A nanobody against ketohydroxyglutarate aldolase

The surface this nanobody covered on ketohydroxyglutarate aldolase from Actinomycetes was a face of beta strands and their neighbouring loops, with a hydrophobic patch bordered by polar and charged side chains. All structures and binding changes described here were computed predictions, not experimental observations.

Target sequence: MDQNIMVTVEDAHQERIKAVADQLRAAGMRVRQVLPTIGVITGTVPESHRDAIDNVGGVARVEEQEAPRVPPPDAEIQ

Starting nanobody: QLQLVESGGGLVQAGGSMRLSCAASGTTGRLIFGWHRQAPGKQRELVARIDGDYTYYDDSVKGRFTISRDNTKNTVYLQMNSLKVEDTAVYYCAALLLFHDPGIPYEIYWGQGTQVTVSS

Modelled complex:
């Protein structure tokens, strides 16, 4: 079962966030986006690899994304 | 549509203080906010970021700048103290809207920018 996660990095500078993304991939994360602008990396990870993500150097926080199976009619009003 | 409007920029003497504001409208969803700046001839750089209780500051501004948020107004602030001539730049508000639907990539939204000029 894959979980959608958002990873907040400790250092958003381009070379550092790129290195963190590479390490997350090696730990089993399927990286969808690397967003240096805000210091966030998004993607999915199998539940069996979730603990490995927490141990990647340069990770400040990992958050599981809550997504409705059916999007709200107007997400901008939530 | 999410819209970001910056205000508060202007001219200030070195050593002075200034507070920038960024008002977000068009959504009640969770936002991660950032302030960026772009000095003449340089690339835009992240200065500060806020997501709930978590903050990030670039080393060049730590101890001088404070990012904060008023959730009742959906407005983020950048308090800038001990300003230096090197802080002269156009300051941009940026936000990431945390709405997740499988297959939809996250988008970064930008304000129009506000000029901050620090004179010696």
């Amino acid at each position: 079962m894959d979980q959608n996660i958002m990873v907040t990095v400790e250092d958003a500078h381009q070379e550092r966030i790129k290195a963190v993304a590479d390490q997350l991939r090696a730990a089993g994360m399927r990286v969808r986006q690397v967003l240096p602008t805000i210091g966030v990396i998004t993607g999915t990870v199998p539940e069996s690899h979730r603990d490995a993500i927490d141990n990647v150097g340069g990770v400040a926080r990992v958050e599981e994304q809550e997504a409705p199976r059916v999007p709200p009619p107007d997400a901008e009003i939530q | 549509q999410l819209q970001l409007v910056e205000s508060g920029g202007g001219l200030v003497q070195a050593g002075g203080s200034m507070r920038l504001s960024c008002a977000a409208s068009g959504t009640t969803g969770r936002l991660i906010f950032g302030w960026h700046r772009q000095a003449p001839g340089k690339q835009r750089e992240l200065v500060a970021r806020i997501d709930g209780d978590y903050t990030y500051y670039d080393d060049s501004v730590k101890g001088r700048f404070t990012i904060s948020r008023d959730n009742t107004k959906n407005t983020v602030y950048l308090q800038m103290n001990s300003l230096k001539v090197e802080d002269t730049a156009v300051y941009y508000c940026a936000a990431l809207l945390l709405f997740h639907d499988p297959g939809i990539p996250y988008e970064i939204y930008w304000g129009q920018g506000t000029q901050v000029t620090v004179s010696s």

Numbering runs sequentially along each chain, not by an antibody scheme. Target residues are always labelled as such, and all others belong to the binder. Each step was made on, and compared with, the best design so far, called the template.

1. D51N altered a CDR2 aspartate that formed a salt bridge with target R61 but also lay near the negative charge of target E63. The substitution was predicted to improve binding greatly and entered the template. N51 hydrogen-bonded to target T8, R61 and E63, while Y54 gained contact with target A60 and L98 with target E63. A neutral amide probably suited this mixed-charge site because it could donate and accept hydrogen bonds without repelling the glutamate.

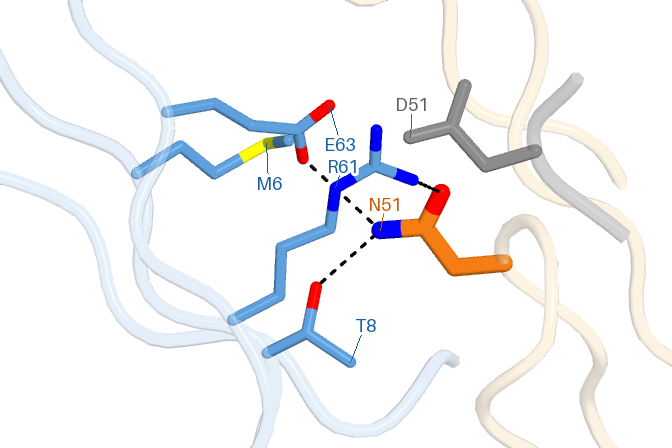
D51N beside target M6, T8, R61 and E63, with the old side chain gray, the new one orange and target residues blue. Here and below, any dashes link polar atoms that lie close in one sampled model; the text goes by what most predictions agree on, which may be fewer bonds.

2. G103S replaced a CDR3 glycine that had no consistent contact with the target. The variant came out behind in the prediction. S103 made a backbone hydrogen bond to target R32 and D101 reached target P68, but L98 lost target E63. The loop may have needed glycine's backbone freedom more than the added contacts.

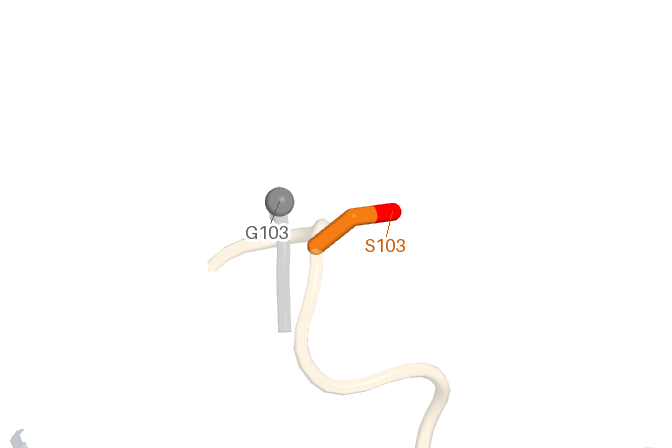
G103S, with the old binder laid onto the new pose and no target residue near enough to draw.

3. A95Y changed an alanine at the base of CDR3 that only grazed target I38. It was predicted to impair binding severely, and the nanobody could not be placed reliably on the target. There was probably too little room for an aromatic ring.

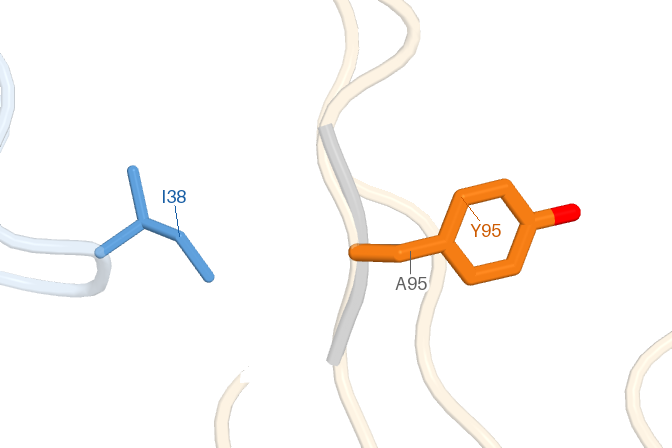
A95Y near target I38, with the variant laid onto the earlier design's pose.

4. P102T exchanged a CDR3 proline that rested against target P68 and made a backbone hydrogen bond to target R32. In the prediction it fell far behind, with no dependable binding geometry. The proline ring likely both shaped the loop and supplied a nonpolar contact surface.

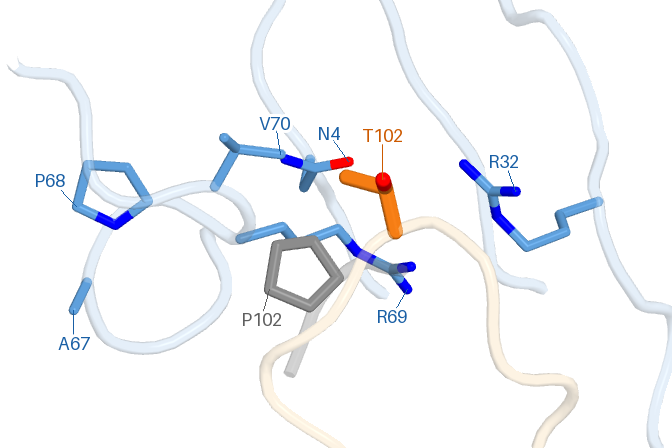
P102T with target N4, R32, A67, P68, R69 and V70.

5. H100T replaced a CDR3 histidine in marginal contact with target Q65. Binding was predicted to be impaired. Threonine kept that marginal contact, while L98 lost its contact with target E63. The local contacts did not explain the result, though an indirect effect on the loop was possible.

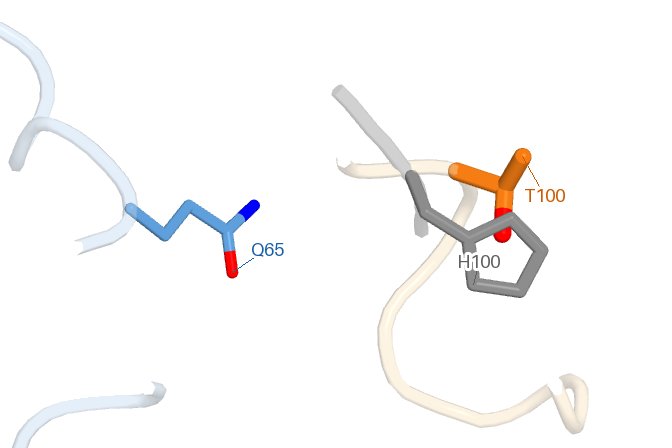
H100T beside target Q65.

6. R30K/G52L/L96D involved all three CDRs. R30 had formed a salt bridge with target E63 near the like charge of target R61, G52 had brushed target R61, and L96 had leaned on target I38. The combination came out far behind, and its modelled pose was uncertain. Placing a carboxylate against the hydrophobic patch was a plausible cause, but the three effects could not be separated.

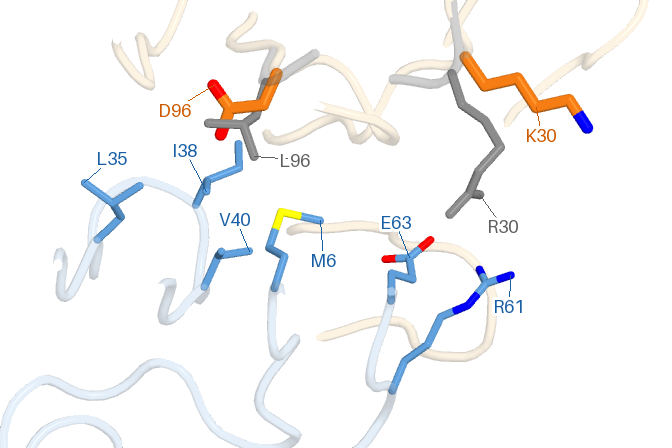
L96D and R30K, laid onto the earlier design's pose, with target M6, L35, I38, V40, R61 and E63.

7. G52Q/T55N/P105N changed two CDR2 residues and one in CDR3, which lightly touched target R61, E10 and Q33, respectively. A large impairment of binding was predicted, and no trustworthy complex emerged. Such faint contacts explained little, but losing a glycine and a proline could have altered the loop shapes.

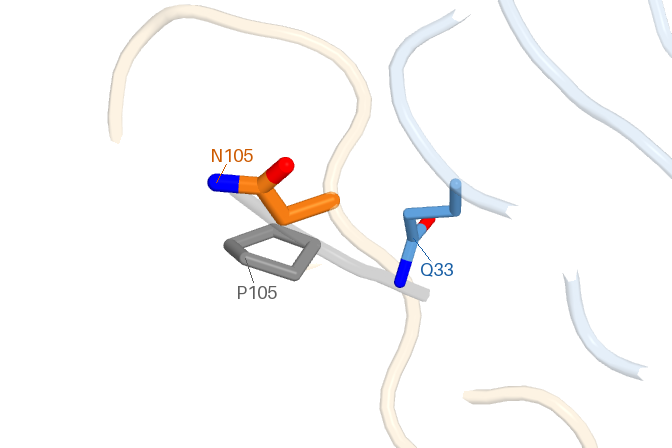
P105N beside target Q33.

8. Y106G removed a CDR3 side chain that lay against target T42 and hydrogen-bonded to target Q65, at a position whose backbone bonded to target Q33. This variant came out far behind in the prediction and had no well-defined pose. Glycine probably left a gap at the interface and loosened the backbone next to the target strand.

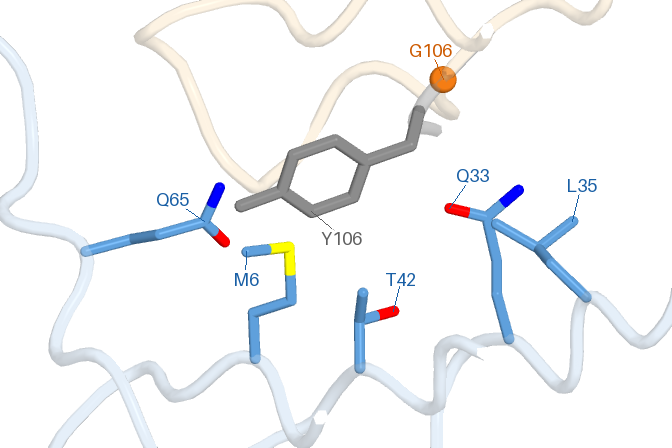
Y106G with target M6, Q33, L35, T42 and Q65.

9. L98V shortened a CDR3 leucine that contacted target M6 and E63. It came out ahead in the prediction and was carried forward. V98 stayed against target E63 and added a backbone hydrogen bond to target Q65, although both it and I32 lost target M6, and P102 lost target P68. The smaller, beta-branched side chain may have positioned the backbone more favorably.

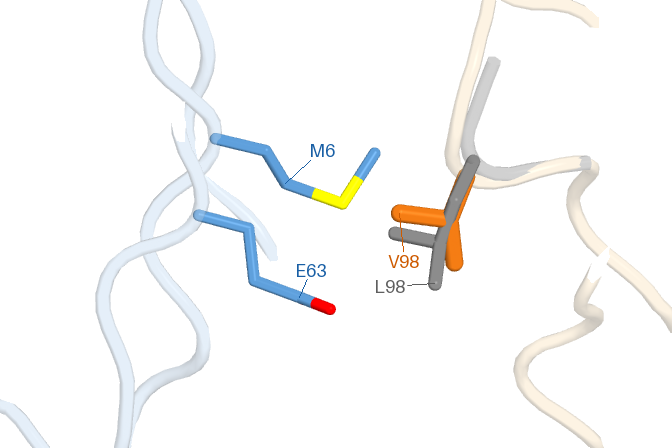
L98V with target M6 and E63.

10. N51D put aspartate back in place of the asparagine that bonded to target T8, R61 and E63. The reversal was predicted to impair binding greatly. The pose shifted, those hydrogen bonds disappeared, and V98 lost its bond to target Q65. D51 again sat near target E63, supporting the inference of charge repulsion from step 1.

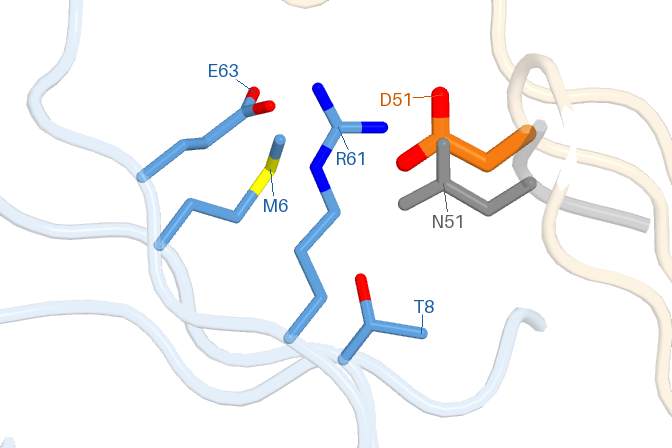
N51D with target M6, T8, R61 and E63.

11. N51Y replaced the same asparagine, the partner of target T8, R61 and E63, with an aromatic residue. The prediction put it far behind the template, without a reliable placement. Neutrality alone was apparently insufficient, and the site seemed to need a compact polar group.

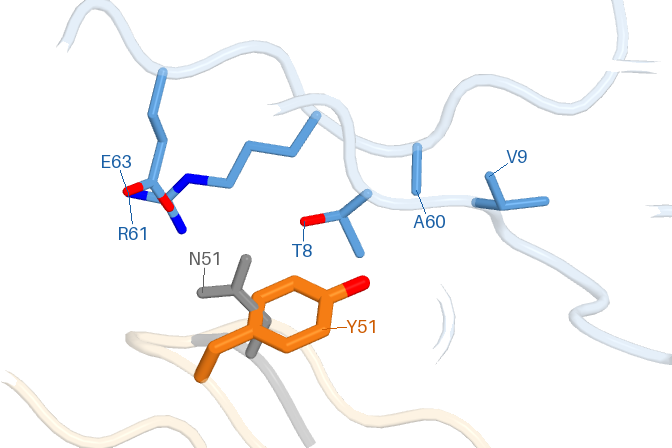
N51Y with target T8, V9, A60, R61 and E63.

12. P105Q exchanged the CDR3 proline that skimmed target Q33. Predicted binding was strongly impaired. Glutamine made fuller contact with target Q33, but Y56 lost its packing against target H13, and N51 now bonded to target R61 through its backbone. Proline's restraint on the loop may have mattered more than direct contact here.

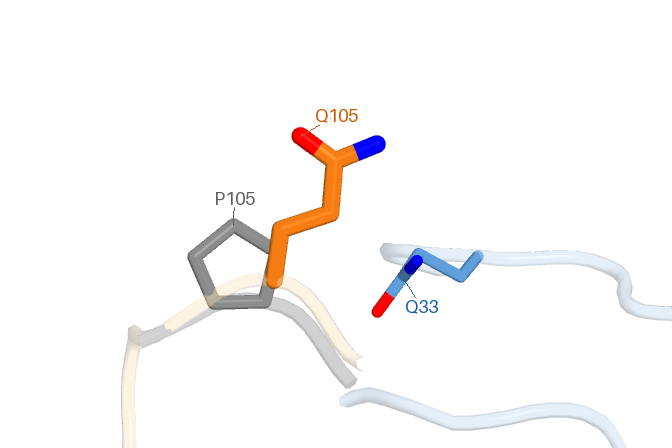
P105Q beside target Q33.

13. Y56F/P105L/Y106M altered CDR2 and CDR3. Y56 had lain along target D11, A12 and H13, hydrogen-bonding to the last, and P105 had grazed target Q33. Y106 had covered target M6 and T42 and bonded to target Q33 and Q65. The variant came out behind in the prediction. F56 and M106 preserved the packing, and L105 met target R32 and Q33, but both tyrosine side-chain hydrogen bonds were gone. Their loss, or that of the proline, could have been responsible.

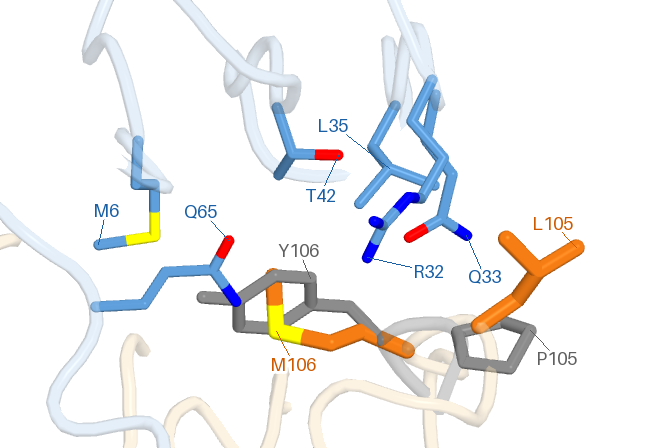
Y106M and P105L with target M6, R32, Q33, L35, T42 and Q65.

14. Y56H/F99P/I104D replaced the tyrosine lying along target D11, A12 and H13, a CDR3 phenylalanine touching target Q65, and a CDR3 isoleucine with no lasting target contact. Together they were predicted to improve binding, and all three joined the template. H56 and R49 gained hydrogen bonds to the backbone of target E10, P99 had no regular partner, and D104 just reached target R32. N51 lost its side-chain bonds to target T8 and R61 but gained a backbone bond to the latter. Better pairing with the target loop or a stiffer CDR3 might have helped, though no substitution was tested alone.

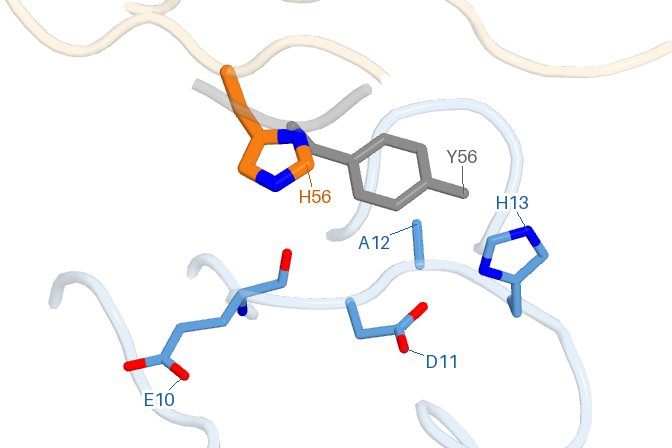
Y56H with target E10, D11, A12 and H13.

15. I32M/R49V/G52W changed a CDR1 isoleucine seated on target M6 and I38, a CDR2 arginine bonded to the backbone of target V9 and E10, and the glycine near target R61. The set came out far behind in the prediction. M32 retained only target M6, V49 touched target I38, and W52 found no steady partner. The arginine's bonds vanished, as did those from H56 to target E10 and N51 to target E63, suggesting that the substitutions jointly disrupted the polar network of CDR2.

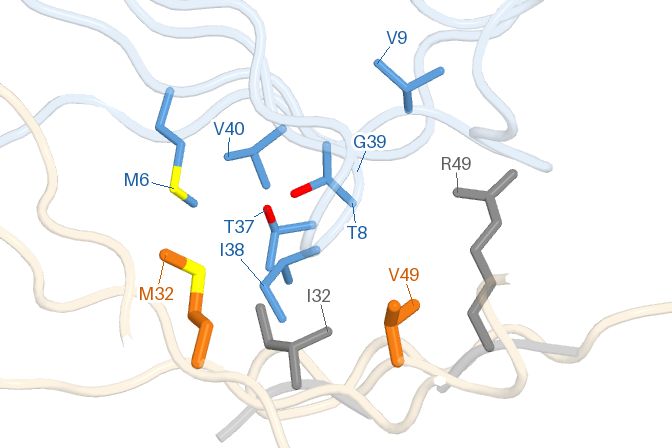
R49V and I32M with target M6, T8, V9, T37, I38, G39 and V40.

16. H100M/P102T/Y106S fell entirely within CDR3. H100 had contacted target P68, P102 had nestled among target N4, Q65, E66 and A67 while bonding to target R32, and Y106 had covered target M6 and T42. The changes were predicted to impair binding sharply. M100 and T102 only brushed target P68, S106 kept just the backbone bond to target Q33, and D53 lost a salt bridge with target R61. Lost CDR3 packing was the likely reason, consistent with steps 4 and 8.

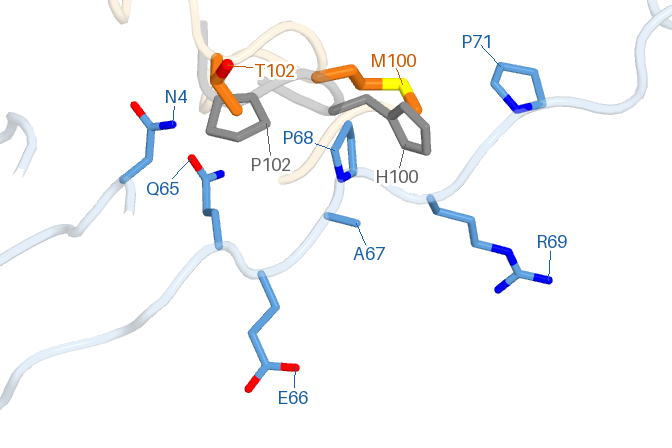
P102T and H100M with target N4, Q65, E66, A67, P68, R69 and P71.

17. R49Q/P105N/Y106L replaced the arginine bonded to the backbone of target V9 and E10, the proline beside target Q33, and the tyrosine over target M6 and T42. The prediction left this variant far behind, with its position on the target unresolved. Shorter reach at 49, a looser backbone at 105 and loss of the ring at 106 could each have contributed.

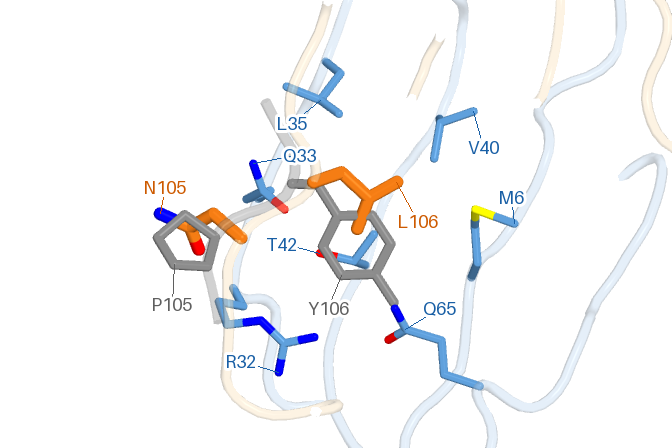
Y106L and P105N with target M6, R32, Q33, L35, V40, T42 and Q65.

The best design was the template from step 14, which carried D51N/Y56H/L98V/F99P/I104D and came out far ahead of the starting nanobody in the prediction, with a confidently modelled interface.

Final sequence: QLQLVESGGGLVQAGGSMRLSCAASGTTGRLIFGWHRQAPGKQRELVARINGDYTHYDDSVKGRFTISRDNTKNTVYLQMNSLKVEDTAVYYCAALLVPHDPGDPYEIYWGQGTQVTVSS

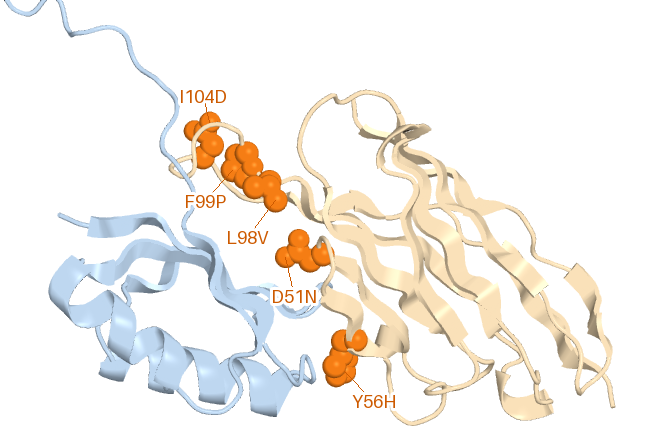
The whole final complex, with the target pale blue, the binder pale orange and side chains that differ from the start as orange spheres.

For this target, the predictions favored nonpolar cover for the hydrophobic patch. I32 and L96 together covered target M6, L35, I38 and V40, while H36, I108 and W110 met target T37, although none of these binder positions was varied alone. Beside the opposite charges of target R61 and E63, the clearest preference was for a compact, neutral amide at 51, with R30 and D53 supplying salt bridges. Hydrogen-bond donors at 49 and 56 engaged the backbone around target E10, but the evidence for them came only from combined substitutions.

In CDR3, the predictions favored a small residue at 95, valine at 98, histidine at 100, prolines at 102 and 105, glycine at 103, and tyrosine at 106 over target M6 and T42. They disfavored an acid or a bulky ring at 51, bulk at 95, stripping the side chain from 106, and trading the loop's prolines or glycine for residues that merely added a contact.